# Substitutions in a nanobody designed against Colicin-D

The starting design was a nanobody (VHH) directed at Colicin-D from Serratia rubidaea. All structures and changes in binding described here were computed, not measured.

Target sequence: MSNERNGGDQPGNELGWYAYPGDSQNAERELGKRLDKKFKHAAEFGIADTQKNHAALIKFRDAVTAHLTDRDTIKWGTYLPIKDSTVFFNTKTKNVVVLSGDNHFVSGWRLQEGTQQYKKCIEQGILG

Starting nanobody: EVQLVESGGGLVQAGGSLRLSCVASGITNMGRQTAWYRQPPGNERDWVATIKDGYTLHADSVKGRFTVSRDNAKNTLYLQMNSLEPEDTATYYCWDLNSGIWGQGTLVTVSS

Predicted structure:
Amino acid sequence: MSNERNGGDQPGNELGWYAYPGDSQNAERELGKRLDKKFKHAAEFGIADTQKNHAALIKFRDAVTAHLTDRDTIKWGTYLPIKDSTVFFNTKTKNVVVLSGDNHFVSGWRLQEGTQQYKKCIEQGILG
Amino acid sequence: EVQLVESGGGLVQAGGSLRLSCVASGITNMGRQTAWYRQPPGNERDWVATIKDGYTLHADSVKGRFTVSRDNAKNTLYLQMNSLEPEDTATYYCWDLNSGIWGQGTLVTVSS
């Protein structure tokens, strides 16, 4: 059977992540806190803003959402520090986004080819 | 205890195809994540492909020519190798992440 999938089983669409607008204020606030905490990685998702403010965080949110819905992003591996986490790896950008078992944003960054982190993630599905 | 037994290796001319199998035997099934590695003569073991929950990744050197797959009902991991080249000559091993167990390997020799 198919070994990689794009389209209808893309991460994010079926997990409710993308439906952020119109969610409760608590869900939006908690996501904003997590993105704020991880803004150091925003440049790796194409965010040129160097000042962390509301507009830059919205751009980062949108970039993470785009990653999760991209046809080249696959569910690949577990992030060891977070039990039951899922790593969403994009085969073209080499970026990862990590969601918790409850599908909350944990972090995201670009995996550097040639590193042990990249090798273990790609070969063994183990990020950490 | 779990044992992994590879088969399907042999001598094949360049451009040919082979299908490798890795069967798990013993009390338990293969884990959810399994992989193929290969060790060319005189070289270190290199990653070939991994399959997890229906998703696959392949090394760049084999992408488009090799396809990893599984048949969970038969407890078997496969590697379909097409358009074989002499540099594909190696002992091919399967590996089960869950148990940490490696197979004993099956030799593939690709003649020019």

Numbering runs sequentially along each chain and follows no antibody scheme.

The nanobody sat across a set of target strands and a neighbouring helix. Its CDR2 residues Thr50, Lys52, Tyr55 and Leu57 gathered around target Trp76 on the strands. At the helix, framework residues Tyr37 and Trp47 met target Glu123, while Gln33 of CDR1 and Trp95 and Leu97 of CDR3 met target Gln124. Each round was built on the best design so far, called the reference, and compared with it.

## Round 1

Binder leucine 57 was changed to serine and tryptophan 95 to histidine. The leucine had nestled among target Ile74, Trp76, Phe89 and Ile122, and the tryptophan against Gln124. Grafting the pair onto the reference greatly loosened its predicted grip, and both were dropped.

No reliable pose emerged. Serine probably left the hydrophobic patch uncovered, though either substitution could have contributed.

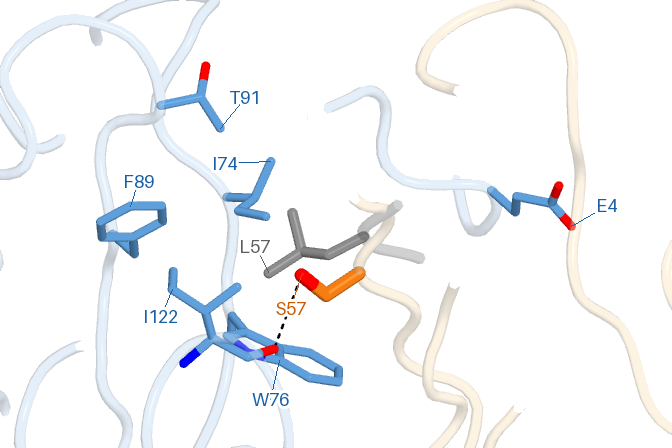
Leucine 57 to serine, with the old side chain gray, the new one orange, and target residues including Trp76 and Phe89 blue. The close-ups each come from a single predicted structure, whose polar contacts are dashed; some don't hold up in repeat predictions, and the text doesn't count them.

## Round 2

Binder leucine 97, which rested on target Gln124, became arginine. The variant's modelled grip was looser than before, so the starting design stayed.

The complex could not be placed with confidence, leaving no contacts to explain the loss.

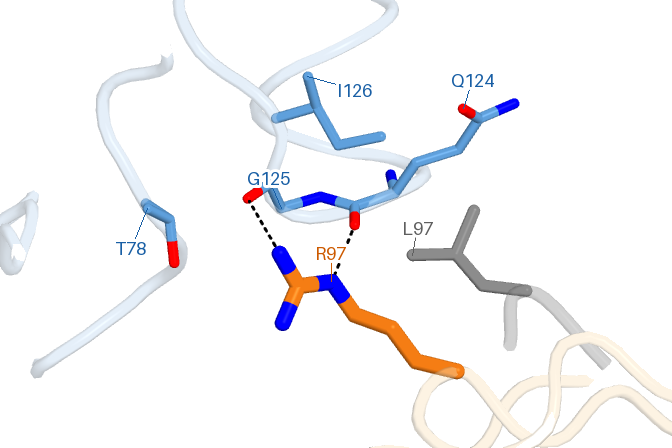
Leucine 97 to arginine, near target Thr78, Gln124, Gly125 and Ile126.

## Round 3

The substitution was lysine 52 to tyrosine, at a CDR2 position that had touched only target Trp76. With it, the target was predicted to be held far more tightly, and this became the reference.

Tyr52 lay along target Lys75, Trp76 and Gly77. Binder Thr50 also settled against target Glu123, while binder Gln33 lost its hydrogen bond to the Gln124 backbone. A broad, rigid ring probably covered this strand better than a flexible lysine, and it removed a positive charge near target Lys75.

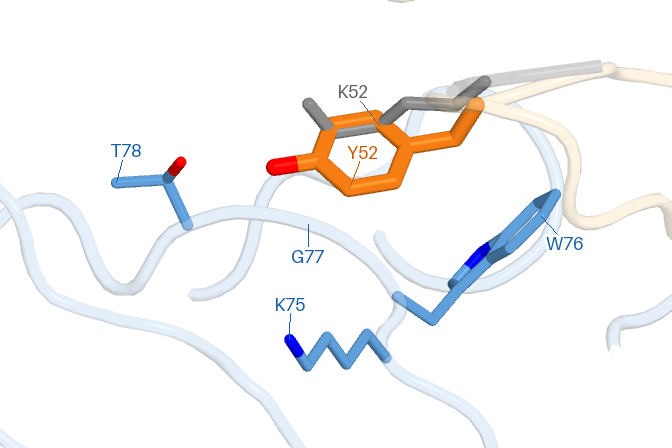
Lysine 52 to tyrosine, beside target Lys75, Trp76 and Gly77.

## Round 4

In CDR2, tyrosine 52 went to serine, tyrosine 55 to histidine and leucine 57 to arginine. Tyr52 had covered target Lys75 through Gly77, Tyr55 target Arg5 and Ile74 through Trp76, and Leu57 the hydrophobic patch. With these on the binder, computed binding fell far below the reference.

The nanobody shifted and formed new hydrogen bonds, including one from His55 to target Asp9. However, Ser52 reached only target Trp76, Arg57 lost Ile74 and Phe89, and binder Tyr37 released target Glu123. The polar gains apparently could not repay the lost packing.

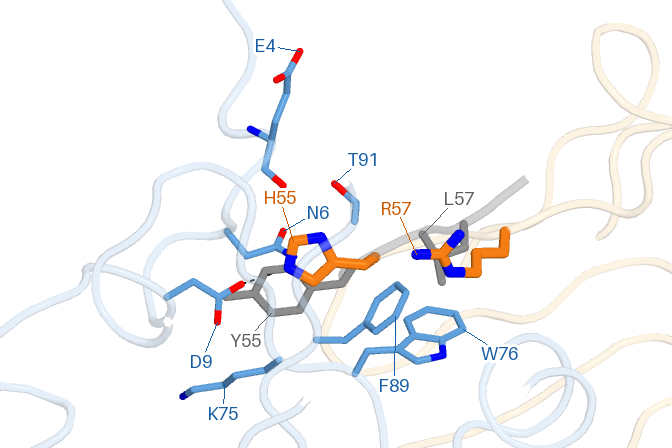
Tyrosine 55 to histidine and leucine 57 to arginine, with target Asp9, Trp76 and Phe89.

## Round 5

Binder tyrosine 52 became methionine and leucine 57 became valine, replacing the ring along the target strand and the side chain that reached target Phe89. According to the prediction, the binder was far worse at holding the target.

The pose was uncertain. Both replacements were hydrophobic, which suggests that shape and reach also mattered at one or both positions.

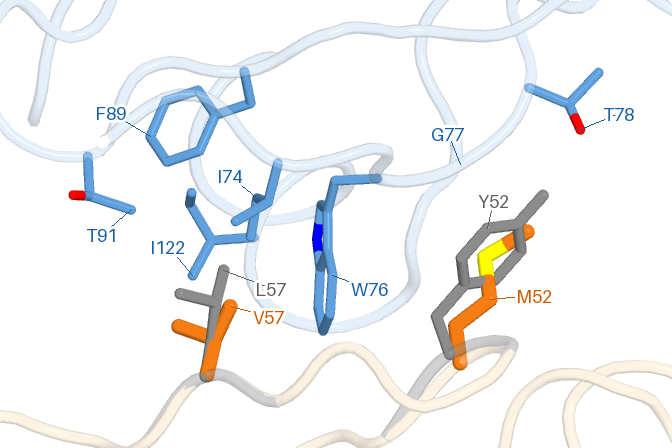
Leucine 57 to valine and tyrosine 52 to methionine, laid onto the earlier pose near target Trp76, Phe89 and Ile122.

## Round 6

This round took binder tyrosine 55 to aspartate, tryptophan 95 to glutamine and leucine 97 to tryptophan. On the target, Tyr55 had touched Arg5 and Ile74 through Trp76, Trp95 had touched Gln124, and Leu97 by now lay against Ile126. The computed verdict was reduced binding.

Trp97 gained a hydrogen bond to target Gln124, but Gln95 only grazed that residue, and Asp55 lost target Arg5 and Lys75. The aromatic surface removed may have outweighed what was added.

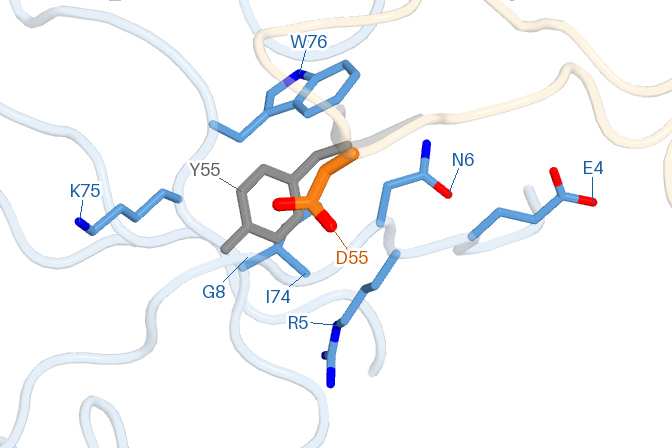
Tyrosine 55 to aspartate, near target Arg5, Ile74, Lys75 and Trp76.

## Round 7

Binder leucine 57, seated among target Ile74, Trp76, Phe89 and Ile122, became isoleucine. Putting this isomer into the reference loosened its predicted grip.

The pose moved, and Ile57 kept only target Trp76 and Ile122. Isoleucine branches closer to the backbone, so leucine's forked tip probably fitted this patch better.

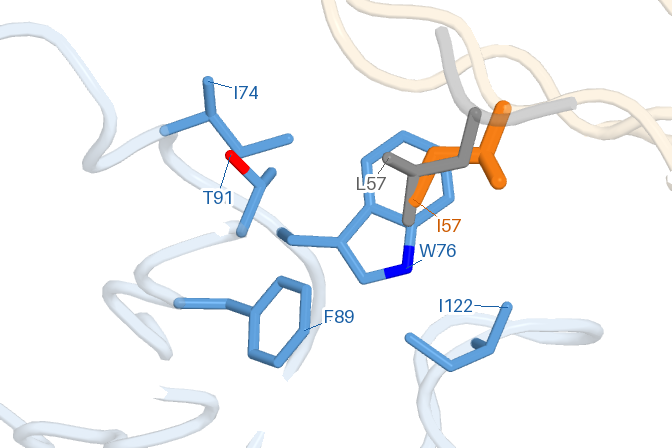
Leucine 57 to isoleucine, among target Ile74, Trp76, Phe89 and Ile122.

## Round 8

Binder tyrosine 55 and glycine 100 both became asparagine. The tyrosine had leaned on target Arg5 and Ile74 through Trp76, while the glycine had no lasting contact. This variant's predicted grip was tighter than before, and both substitutions entered the reference.

Asn55 stayed against target Ile74 and Trp76 and added a hydrogen bond to the Lys75 backbone. A short amide suits an exposed strand backbone, making this the likelier explanation. Asn100 stayed clear of the target, although an indirect contribution could not be excluded.

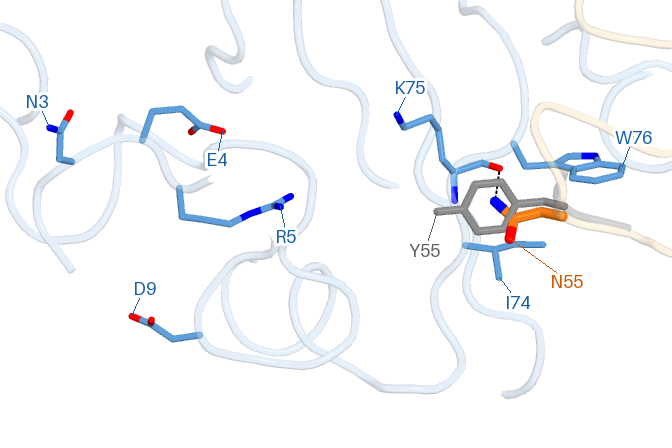
Tyrosine 55 to asparagine, beside target Ile74, Lys75 and Trp76.

## Round 9

Binder arginine 32 went to tyrosine, glutamine 33 to glycine and aspartate 53 to proline. Only Gln33 had a steady contact, a hydrogen bond to the backbone of target Gly125. Had these been adopted, the expected hold on the target would have been far weaker.

There was no dependable pose to inspect. Glycine removed a bonding side chain, and either it or proline may have disturbed the loops.

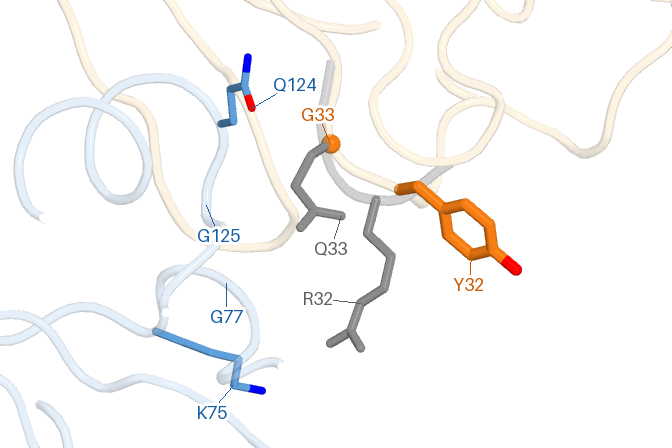
Arginine 32 to tyrosine and glutamine 33 to glycine, laid onto the earlier pose near target Gln124 and Gly125.

## Round 10

Binder asparagine 29, which had no regular target partner, became serine, and leucine 97, against target Ile126, became arginine. With this pair on the binder, predicted binding was about level with the reference, which was retained.

Arg97 kept the Ile126 contact and hydrogen-bonded to target Thr78 and the Gly125 backbone, while Ser29 remained uninvolved. The new bonds may only have offset the cost of taking a charged group out of water.

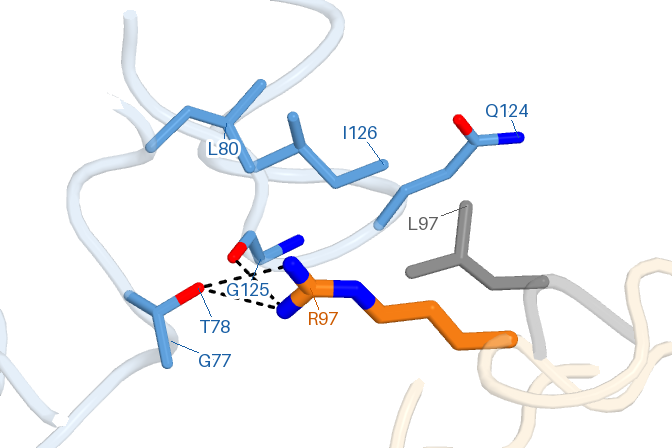
Leucine 97 to arginine, with target Thr78, Gly125 and Ile126.

## Round 11

In CDR2, threonine 50 became isoleucine, aspartate 53 glutamate and threonine 56 leucine. Thr50 had fitted against target Trp76 and Glu123, hydrogen-bonding to the latter's backbone. Thr56 had brushed target Ile74 and Trp76, and Asp53 had no stable contact. By the prediction, the binder became much worse at holding the target.

No trustworthy pose resulted. Loss of the Thr50 hydroxyl was a plausible cause, but it was not tested separately here.

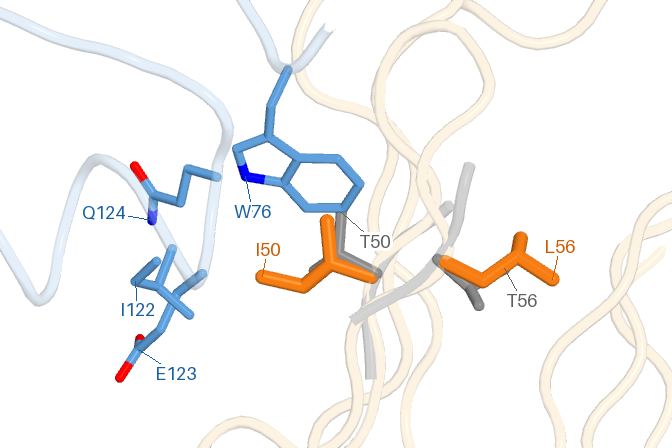
Threonine 50 to isoleucine and threonine 56 to leucine, laid onto the earlier pose near target Trp76 and Glu123.

## Round 12

Binder alanine 35 went to glycine, tyrosine 52 to glutamine and asparagine 55 to glycine. Ala35 had grazed target Glu123, while the others together lined the strand from Ile74 to Gly77. The modelled verdict was greatly reduced binding.

Gly35 lost contact, Gln52 touched only target Trp76, and Gly55 scarcely reached it, with the bond to Lys75 gone. Uncovering so much of the strand probably accounted for the drop.

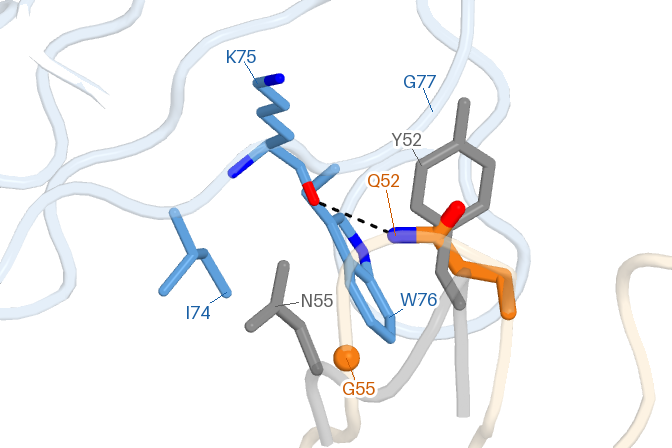
Tyrosine 52 to glutamine and asparagine 55 to glycine, along target Ile74 through Gly77.

## Round 13

Binder threonine 50, lying against target Trp76 and bonded to the Glu123 backbone, became histidine. Grafted onto the reference, this sharply loosened the computed grip.

The binding geometry was unresolved, but here position 50 alone was responsible. The ring was probably too bulky to sit where threonine had made its hydrogen bond.

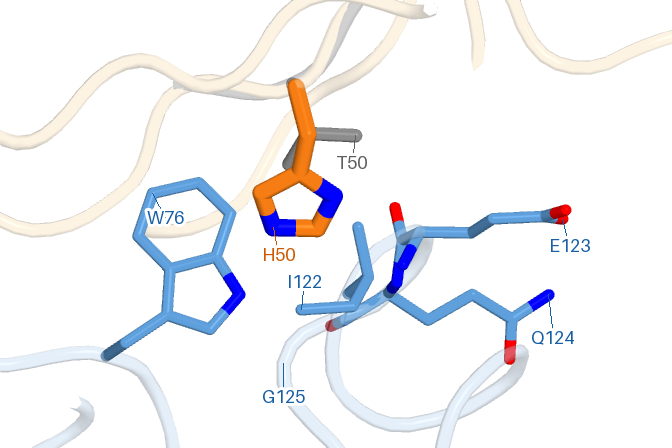
Threonine 50 to histidine, laid onto the earlier pose near target Trp76, Ile122 and Glu123.

## Round 14

Binder isoleucine 51 became leucine, aspartate 53 asparagine and asparagine 55 leucine. Ile51 had skimmed target Trp76, Asp53 had no steady partner, and Asn55 had bonded to the target's Lys75 backbone. The variant's predicted grip was looser than before.

Leu51 lost contact and Asn53 just reached target Lys75, which binder Tyr52 no longer covered. Leu55 still met target Ile74 and Trp76, but without the hydrogen bond, a likely part of the loss.

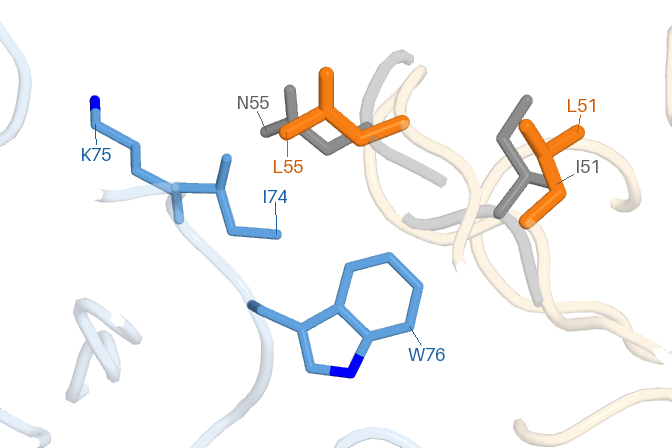
Asparagine 55 to leucine and isoleucine 51 to leucine, beside target Ile74, Lys75 and Trp76.

## Round 15

In CDR2, aspartate 53 went to threonine, asparagine 55 back to tyrosine and threonine 56 to tryptophan. Of these, only Asn55 had substantially engaged the target, along Ile74 through Trp76. Had the set been adopted, the target would have been held far more weakly, by the prediction.

The pose shifted. Tyr55 extended to target Gly8 and Asp9, bonding to the latter's backbone, Trp56 met target Glu4 and Asn6, and Thr53 stayed clear. The large rings may have gained these N-terminal contacts at the expense of the original seating.

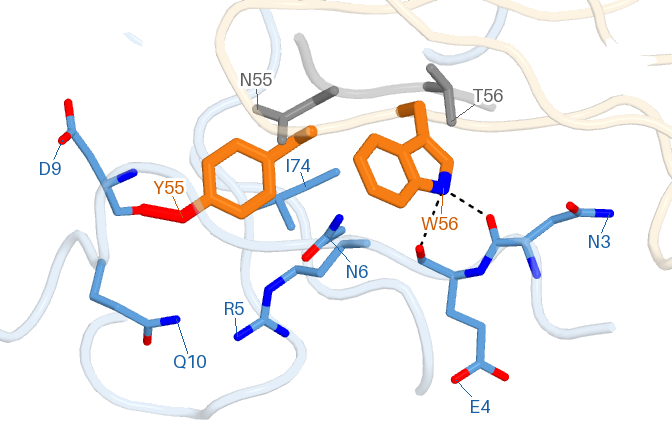
Asparagine 55 to tyrosine and threonine 56 to tryptophan, near target Glu4, Asn6, Asp9 and Ile74.

## Round 16

Binder threonine 50, tucked against target Trp76 and Glu123, became methionine. With methionine on the binder, expected binding was far down on the reference.

No convincing pose was found. Like isoleucine and histidine, methionine is larger than threonine and lacks its hydroxyl, so crowding, a lost hydrogen bond or both could explain all these results.

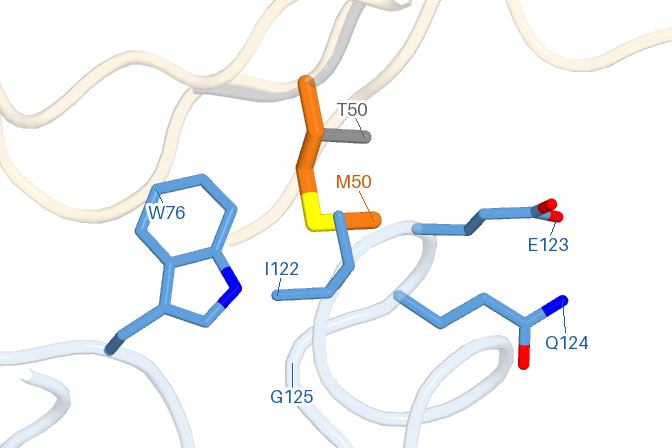
Threonine 50 to methionine, laid onto the earlier pose near target Trp76 and Glu123.

## Round 17

Binder asparagine 29 and methionine 30, neither in steady contact with the target, both became serine, and leucine 97, against target Ile126, became arginine. According to the prediction, the binder was better at holding the target, and all three were carried forward.

Arg97 hydrogen-bonded to target Thr78 and the backbones of Gln124 and Gly125, while binder Tyr52 lost touch with target Lys75. Only Ser30 distinguished this variant from round 10, so it tipped the balance in this setting. Neither serine engaged the target, and the effect was presumably indirect, perhaps through the shape of CDR1.

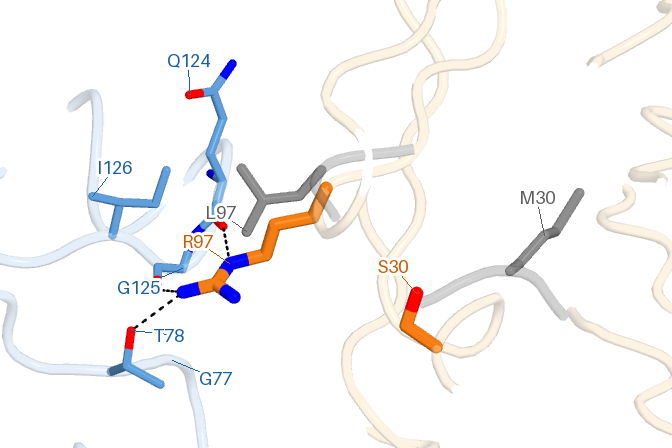
Leucine 97 to arginine and methionine 30 to serine, with target Thr78, Gln124 and Gly125.

## Round 18

Binder asparagine 55, which touched target Ile74 and Trp76 and bonded to the Lys75 backbone, became phenylalanine. The predicted verdict was much reduced binding, and asparagine stayed.

Phe55 lay against the same stretch but made no hydrogen bond. This suggested that the polar link was worth more here than added hydrophobic surface.

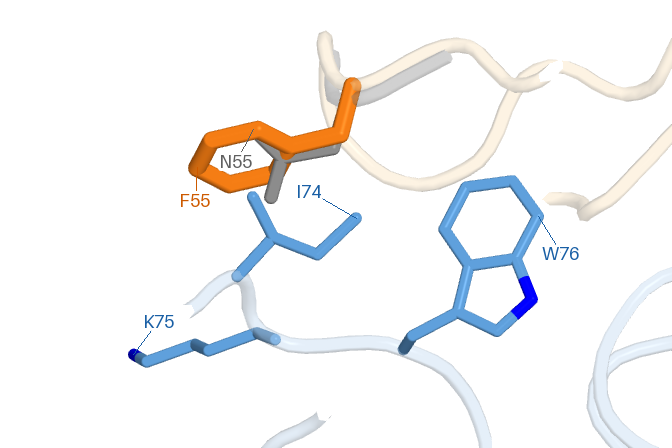
Asparagine 55 to phenylalanine, beside target Ile74, Lys75 and Trp76.

## The final design and what the target wants

The best design came from round 17: EVQLVESGGGLVQAGGSLRLSCVASGITSSGRQTAWYRQPPGNERDWVATIYDGNTLHADSVKGRFTVSRDNAKNTLYLQMNSLEPEDTATYYCWDRNSNIWGQGTLVTVSS

It carried Ser29, Ser30, Tyr52, Asn55, Arg97 and Asn100 in place of the starting residues. Its interface was modelled with confidence, and its predicted binding was far better than at the start.

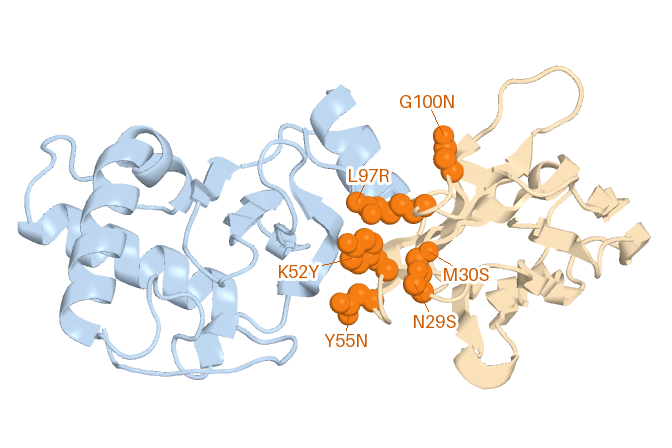
The final complex, with the target pale blue, the binder pale orange and side chains that differ from the start as orange spheres.

The predictions favored a closely fitted CDR2 around target Trp76. That meant a small hydroxyl-bearing threonine at binder position 50, an aromatic tyrosine at 52, a short amide at 55 to bond with the target's Lys75 backbone, and leucine at 57 for the patch formed by target Ile74, Trp76, Phe89 and Ile122.

At the target helix, binder Tyr37 supplied hydrogen bonds and Trp47 and Trp95 broad aromatic surfaces, though none was tested alone. Arginine at 97 could link target Thr78 to the backbone at the helix end, but it was favored only in a later design that also had serines at 29 and 30.

The predictions disfavored bulk at 50, shorter, differently branched or polar residues at 57, and variants that gave up the ring at 52 or the amide at 55. Extra contacts were no guarantee of better computed binding, especially when they came with a shifted pose.